Client: What surface of the target does the binder cover?

Consultant: A mostly helical patch near the N-terminus of a nuclear transport factor 2 family protein from Psychroserpens. The structures and binding effects we discuss all come from computation rather than measurement.

Client: The target sequence, possibly one domain of the protein, is: MTRTSIAKRYLKYLELGAMERIVDLFSETGTVSSPLYGNQPANTFYASLQNDTNSSKLELKGIFDDHQSNKLALHFNYHWVLKTEATVNFDVVDIISFNKELKIDHLQIIYDTVVSRQLINNT

The starting design, a 68-residue minibinder, is: SLSDEEIKELIEILERAYRVLERLPRAVQRNGGGSSEGKKILNEIYDEMDKVLDLIDELAAIYAAQNQ

The predicted pose of the binder on its target:
């Protein structure tokens, strides 16, 4: 298994809604940080995502593996349909940090904050 | 040993199989996928899908090694 193949597997699971399989890619202490929810244990984050999600459609745009570090950047579009039927489109970059056993220790979610910026500008 | 053309053909076949398999989890989820039996069936489907992806990754690695 390579870091690139793990990142591709992560996207396949995310699109399938296979959240328990995503959590298995993480170390036991693995965490996710996001712009709106901060830092959470991976099991907590993906359980919440599973509860809120009707469907996910993903388009991979690039994988950038930094062989001089434990980090990989994963760039994709995420079309998210919530259980409320609301839809959101994200242009996302995940910065994934691996441990020596090729488990994910940390996943930092970075996405366009246009909606948040609009809220600021409307005040 | 496998030729470059044979590797590409095998990968294409496996990719088609994956596209069929990826439709199954949603169907199981709609038909009682939350039960203990439904969760077991889902995990078995995910295991088979993982095997297909593992084979694709292995064939891609063989192709890369042959073309260095």
């Amino acid at each position: 298994m390579t870091r690139t193949s793990i990142a591709k597997r992560y996207l396949k699971y995310l699109e399938l809604g296979a959240m328990e399989r995503i959590v298995d890619l993480f170390s036991e202490t693995g965490t996710v940080s996001s712009p709106l929810y901060g830092n959470q244990p991976a099991n907590t984050f993906y359980a919440s995502l599973q509860n809120d999600t009707n469907s996910s459609k993903l388009e991979l745009k690039g994988i950038f593996d930094d062989h001089q570090s434990n980090k990989l950047a994963l760039h994709f579009n995420y079309h998210w349909v919530l259980k409320t039927e609301a839809t959101v489109n994200f242009d996302v970059v995940d910065i994934i940090s691996f441990n020596k056993e090729l488990k994910i220790d940390h996943l930092q979610i970075i996405y366009d904050t246009v909606v948040s910026r609009q809220l600021i500008n409307n005040t | 040993s496998l030729s470059d053309e044979e590797i590409k053909e095998l990968i294409e076949i496996l990719e088609r199989a994956y596209r069929v398999l990826e439709r199954l989890p949603r169907a199981v989820q709609r038909n009682g996928g939350g039960s203990s039996e439904g969760k077991k069936i889902l995990n078995e489907i995910y295991d088979e899908m993982d095997k297909v992806l593992d084979l694709i990754d292995e064939l891609a690695a063989i192709y890369a090694a042959q073309n260095q």

How do they meet?

Consultant: The binder's helix 2 sets D47, D50, D54 and D57 against the target's R9 and R21, while its Y46, M49 and L53 pack nearby. Helix 1 brings Y18 to the target's K12. Each variant is made from the best design so far, the incumbent, and compared with it.

Client: Take R26->A in the binder's helix 1, where the arginine has no lasting contact with the target.

Consultant: Predicted affinity decreases. Alanine makes no lasting contact either, so the contacts don't explain the loss.

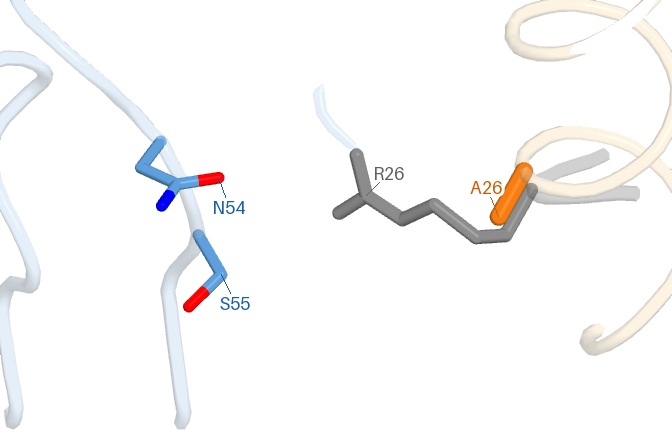
R26->A near the target's N54 and S55, with the old side chain gray, the new one orange and target residues blue. The close-ups each come from a single predicted structure, whose polar contacts are dashed; a bond that most other predictions lack is treated as absent in the text.

Client: What about D50->R/L53->F in helix 2? D50 forms salt bridges with the target's R9 and R21, and both hydrogen-bonds to and packs against its Y13. L53 rests on the target's R9 and K12.

Consultant: Predicted affinity decreases sharply, and no reliable binding pose emerges. An arginine between two target arginines probably meets repulsion and crowding, though the substitutions aren't separated here.

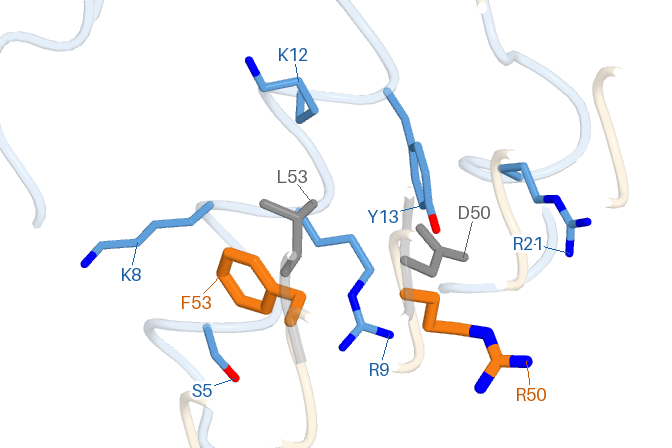
D50->R/L53->F with the target's R9, K12, Y13 and R21.

Client: And R26->F/L53->Q/D57->S? R26 is free of the target, L53 lies on the target's R9 and K12, and D57 pairs with that R9.

Consultant: This is expected to hurt. F26 reaches the target's L16, and Q53 hydrogen-bonds to and packs on its R9, but S57 only grazes its S5. Losing a salt bridge and the packing on the target's K12 may outweigh the gains, which include a bridge from the binder's E22 to that lysine.

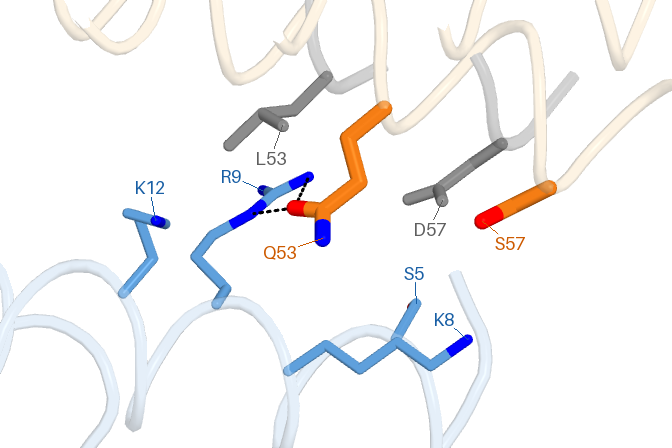
L53->Q/D57->S with the target's S5, K8, R9 and K12.

Client: What does I13->A do? This helix 1 isoleucine stays clear of the target.

Consultant: It decreases predicted affinity. Alanine also stays clear, yet the binder's D57 loses its bridge to the target's R9. The isoleucine may support the binder's own fold.

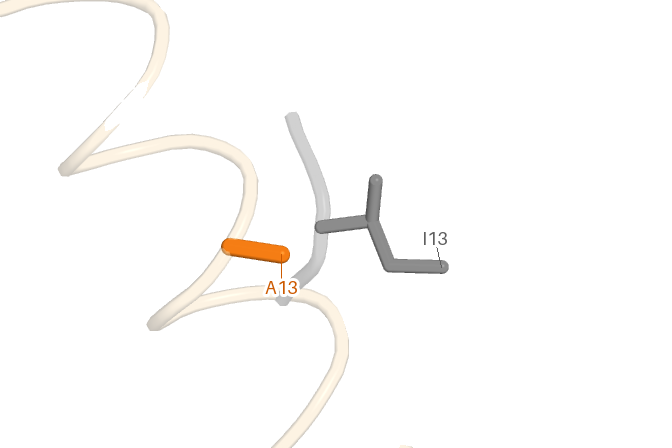
I13->A, with no target residue near enough to draw.

Client: Consider P25->D/D47->E/D54->E. P25 brushes the target's L16, while D47 and D54 bridge to its R21 and R9, respectively.

Consultant: A large decrease in affinity is predicted, with no dependable pose. Glutamate keeps the charge but adds length, which might misalign the bridges. An acid beside the target's leucine could also be costly.

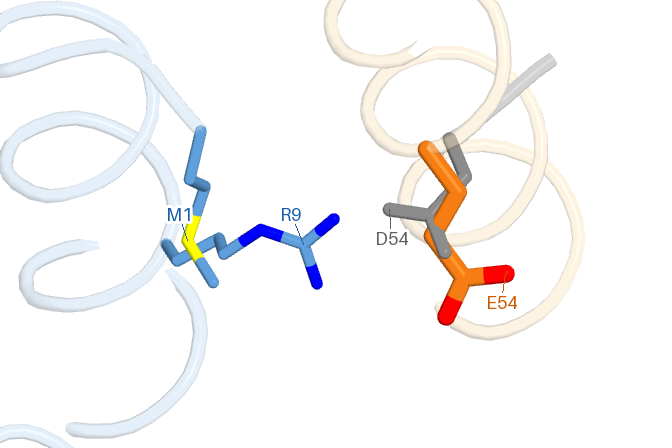
D54->E with the target's M1 and R9.

Client: How about Y18->F/R30->E/Y46->F? Y18 leans on the target's K12, Y46 on its A18 and R21, and R30 has no steady partner there.

Consultant: The combination is expected to hurt. Both phenylalanines keep the packing, F46 adds the target's L16, and E30 stays out of contact. The binder's R26 even gains a hydrogen bond to the backbone of the target's E15, so the contacts leave the decline unexplained.

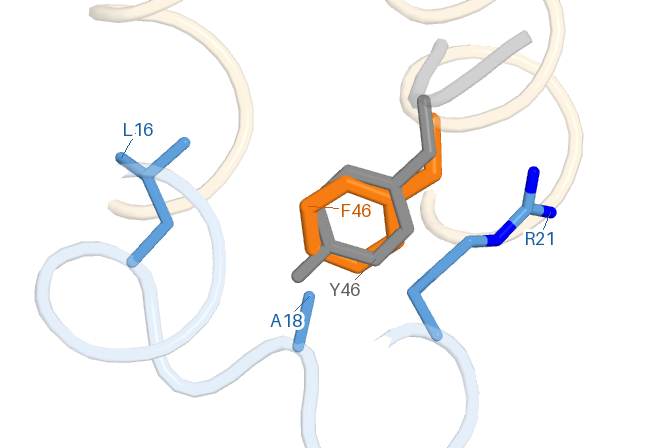
Y46->F with the target's L16, A18 and R21.

Client: Suppose we make D50->Y, replacing the aspartate that engages the target's R9, Y13 and R21.

Consultant: Predicted affinity decreases steeply, and the binder has no convincing placement. Tyrosine removes the charge and probably brings more bulk than this space accepts.

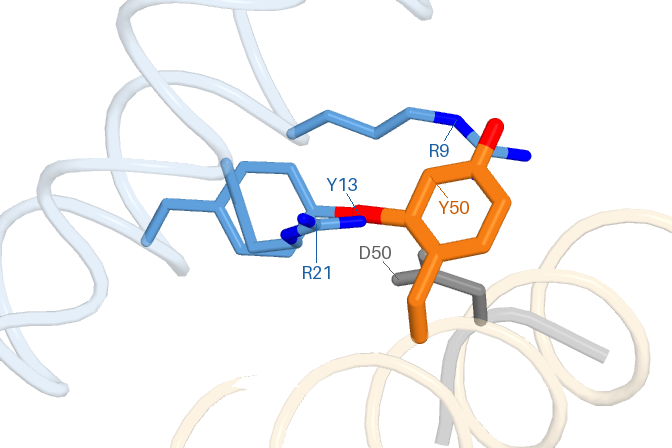
D50->Y with the target's R9, Y13 and R21.

Client: What of N43->Q/D57->G? N43, in helix 2, hydrogen-bonds to the target's R21, including through backbone, and D57 bridges to its R9.

Consultant: That is expected to hurt badly, leaving the pose uncertain. Glutamine may overreach the hydrogen bonds, while glycine gives up a salt bridge and tends to loosen helices. Either could be responsible.

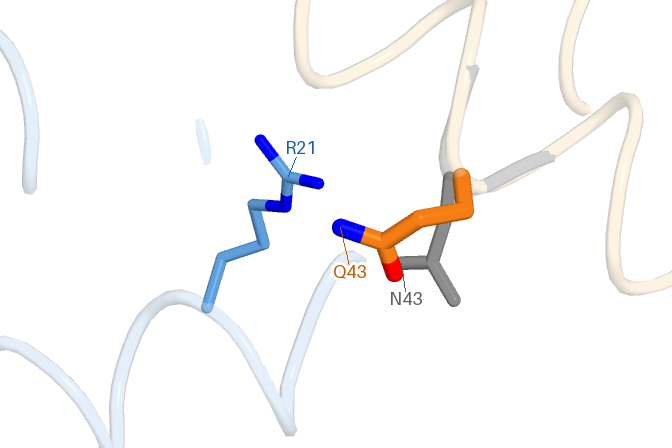
N43->Q by the target's R21, with the variant laid onto the earlier design's pose.

Client: Then R26->S/Y46->Q/L53->D? R26 has no target partner, Y46 covers the target's A18 and R21, and L53 its R9 and K12.

Consultant: Predicted affinity decreases greatly, without a trustworthy pose. Two packing residues turn polar together, which plausibly leaves the target's alanine and the hydrocarbon stems of its basic residues poorly covered.

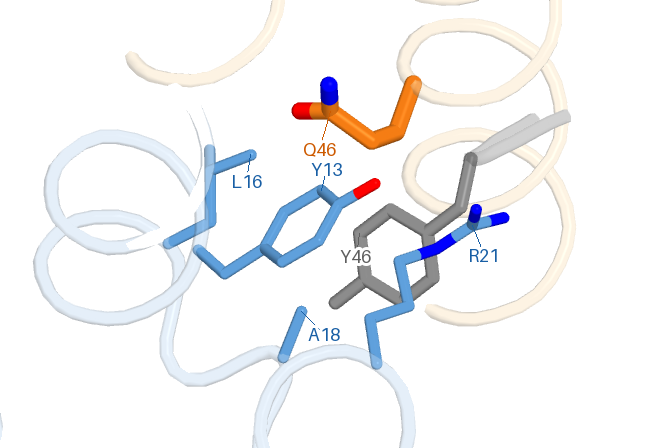
Y46->Q with the target's Y13, L16, A18 and R21.

Client: Take Y46->D/L53->M/D57->M. Again Y46 sits on the target's A18 and R21 and L53 on its R9 and K12, with D57 bridging to that R9.

Consultant: The predicted decrease in affinity is large, and no pose is well supported. A short acid probably cannot replace the ring's packing, and methionine cannot form the salt bridge.

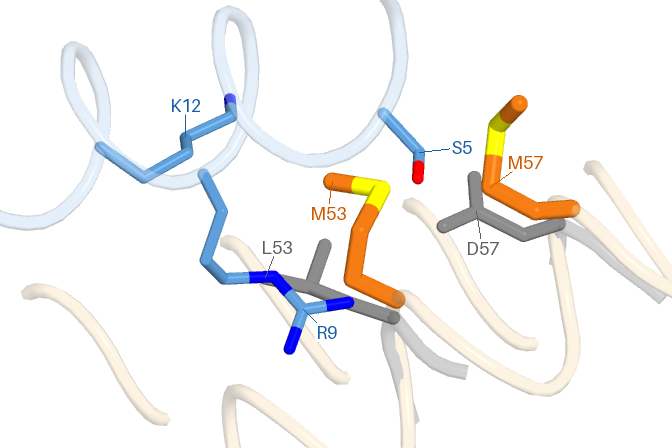
L53->M/D57->M by the target's S5, R9 and K12, with the variant laid onto the earlier design's pose.

Client: What happens with E22->W/R26->H/D47->E? E22, in helix 1, lies near the target's like-charged E15. R26 makes no steady contact, and D47 pairs with the target's R21.

Consultant: These are expected to hurt severely, and no clear binding mode appears. Tryptophan may be too bulky. D47->E also features in an earlier steep decline, which makes it suspect, though it is never tested alone.

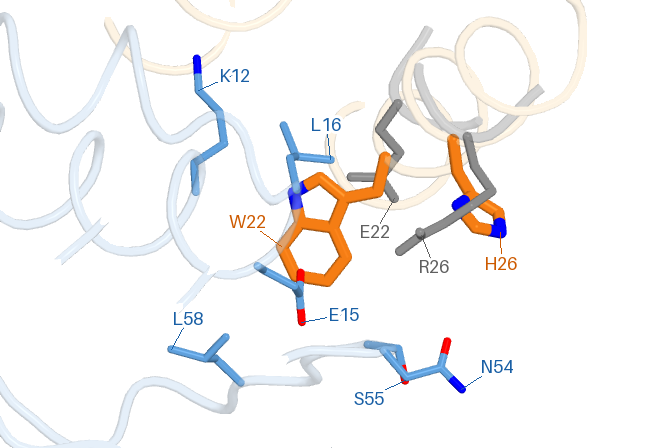
E22->W/R26->H with the target's K12, E15 and L16.

Client: And E22->A, changing that same glutamate near the target's E15?

Consultant: Predicted affinity increases, and this variant becomes the incumbent. Alanine just brushes the target's L16, so the likely benefit is removing charge repulsion without adding bulk.

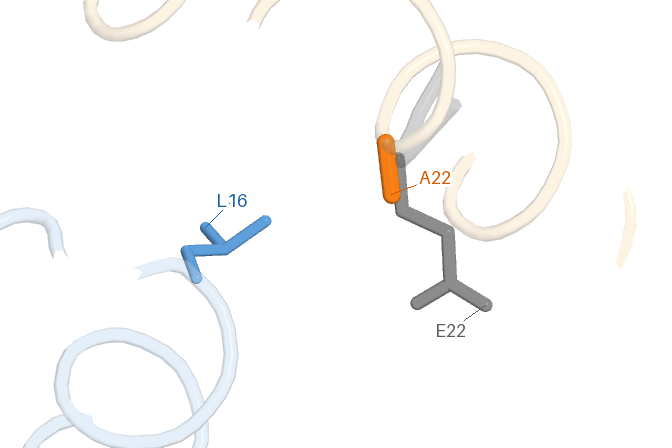
E22->A with the target's L16.

Client: How does R26->F/Y46->L/L53->F compare? R26 starts without a target partner, Y46 against the target's A18 and R21, and L53 against its R9 and K12.

Consultant: It is expected to hurt. L46 keeps the packing and adds a backbone hydrogen bond with the target's R21, F53 extends to its K8, and F26 only skims its N54. The binder's D57 switches from the target's R9 to K8. That rearrangement might be the cost, but no single substitution can be blamed.

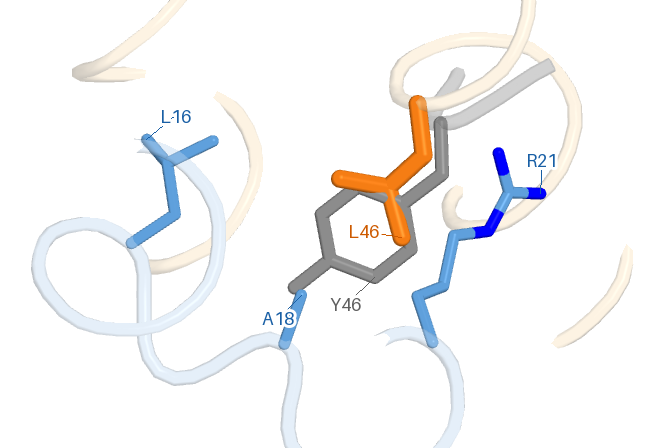
Y46->L with the target's L16, A18 and R21.

Client: Consider Y18->R/Y46->M/D54->E. Y18 rests on the target's K12, Y46 on its A18 and R21, and D54 bridges to its R9.

Consultant: Predicted affinity decreases heavily, with no credible pose. Arginine would put positive charge beside the target's lysine. D54->E also recurs in a large decline, so its added length could contribute.

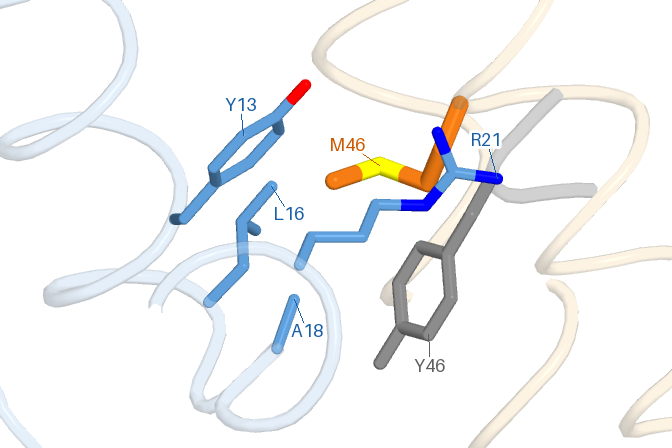
Y46->M with the target's Y13, L16, A18 and R21.

Client: What about P25->V/Y46->L/I62->R? Y46 packs against the target's A18 and R21. In this incumbent, neither P25 nor helix 2's I62 holds a target contact.

Consultant: The set is expected to help, and all three join A22 in the incumbent. L46 preserves the packing, V25 lightly meets the target's L16, and R62 remains out of contact. The binder's Q29 gains a hydrogen bond to the backbone of that L16. Replacing proline may let helix 1 settle closer, though the credit can't be divided.

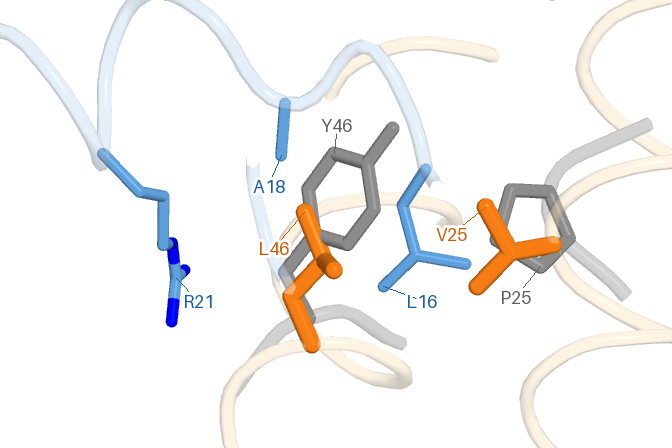
P25->V/Y46->L with the target's L16, A18 and R21.

Client: And D50->V, at the aspartate that bridges the target's R9 and R21 and bonds to its Y13?

Consultant: Affinity is predicted to decrease drastically, and the pose becomes unreliable. Valine cannot keep those polar interactions, and its branched shape may suit neither the helix nor the space.

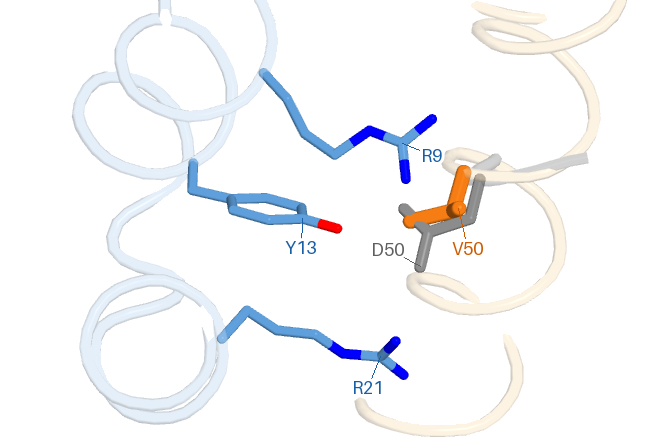
D50->V with the target's R9, Y13 and R21.

Client: What does I45->L do, at a helix 2 position with no steady target contact?

Consultant: Predicted affinity is essentially unchanged, and the incumbent stays. Leucine also makes no steady contact. The binder's R26 picks up packing on the target's L16, while its D50 loses packing on the target's Y13, perhaps an even trade.

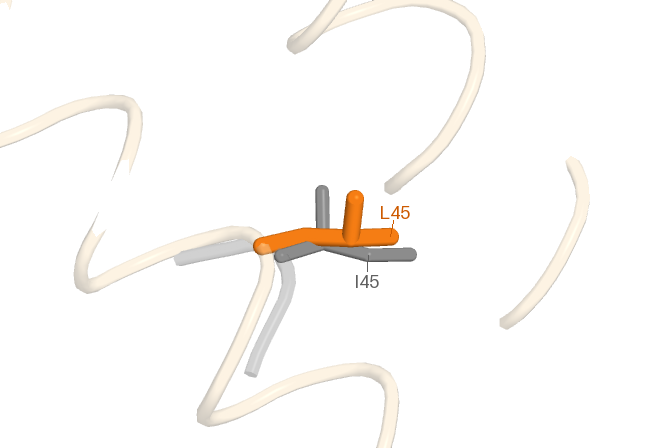
I45->L, with no target residue within drawing range.

Client: Take R19->E/D50->A/L53->F. R19, in helix 1, has no target partner. D50 engages the target's R9, Y13 and R21, and L53 lies on its R9 and K12.

Consultant: Predicted affinity increases, so all three carry forward. A50 only grazes the target's R9 and Y13, but F53 packs on its R9, K12 and Y13 and makes a backbone hydrogen bond with that R9. The binder's D57 gains a hydrogen bond to the target's S5, its R26 packs on the target's L16, and E19 makes no contact.

So the aspartate is replaceable in this setting. Alanine may leave room for the ring to reach the target's Y13, which F53 does not pack on when paired with D50. That is an inference, since none of these substitutions is isolated.

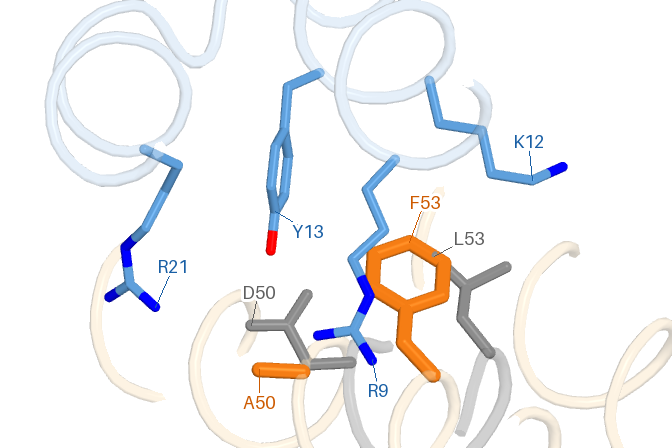
D50->A/L53->F with the target's R9, K12, Y13 and R21.

Client: How about R26->F/M49->I? Both R26 and helix 2's M49 now rest on the target's L16.

Consultant: This pair is expected to help and enters the incumbent. F26 packs on the target's E15 and L16, I49 touches that leucine only lightly, and the binder's Y18 now reaches it too. Better hydrophobic cover is a plausible reason. F26 also appears in two variants predicted to bind less well, so any benefit may depend on its neighbors.

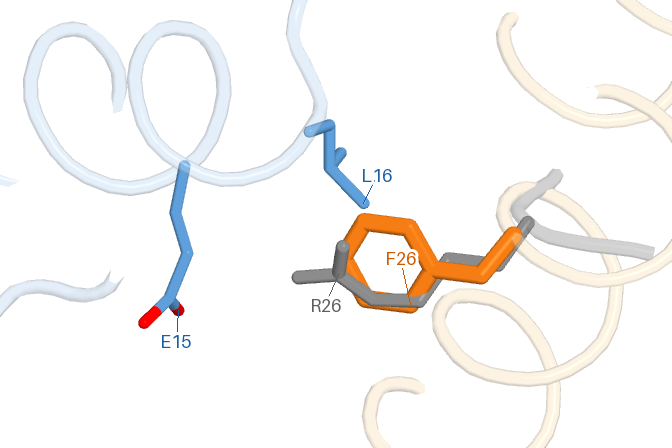
R26->F with the target's E15 and L16.

Client: Which design is best overall?

Consultant: That last variant, carrying R19->E/E22->A/P25->V/R26->F/Y46->L/M49->I/D50->A/L53->F/I62->R. Its predicted affinity is far above the start's, and its modelled interface is confident.

Its sequence is: SLSDEEIKELIEILERAYEVLARLVFAVQRNGGGSSEGKKILNEILDEIAKVFDLIDELAARYAAQNQ

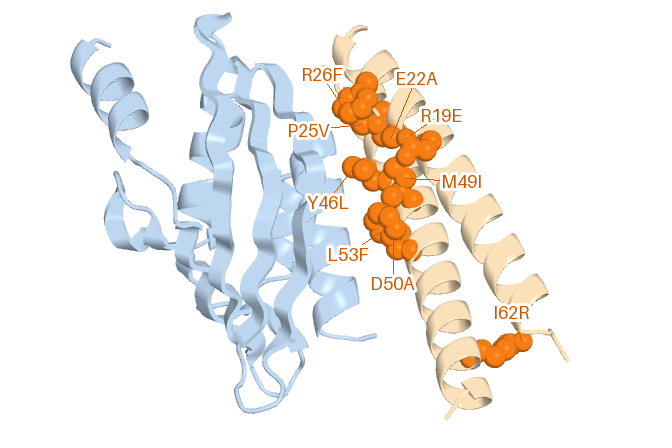
The final complex, with the target pale blue, the binder pale orange and side chains that differ from the start as orange spheres.

Client: What does this target want from a binder?

Consultant: The predictions favor hydrophobic packing flanked by short polar side chains. The binder's N43 and D47 hold the target's R21, and its D54 and D57 hold the target's R9. Between them, leucine at binder position 46 covers the target's A18 and R21, and phenylalanine at 53, accompanied by alanine at 50, covers its R9, K12 and Y13. From helix 1, Y18, V25 and F26 gather around the target's L16, Q29 bonds to that residue's backbone, and a small neutral residue at 22 avoids repelling the target's E15.

The predictions disfavor tyrosine or valine at binder position 50, and trimming I13 or R26 to alanine. With less certainty, because the substitutions come in groups, they also argue against positive charge at 18 or 50, polar replacements at 46 or 53, longer side chains at 43, 47 or 54, and giving up the acid at 57.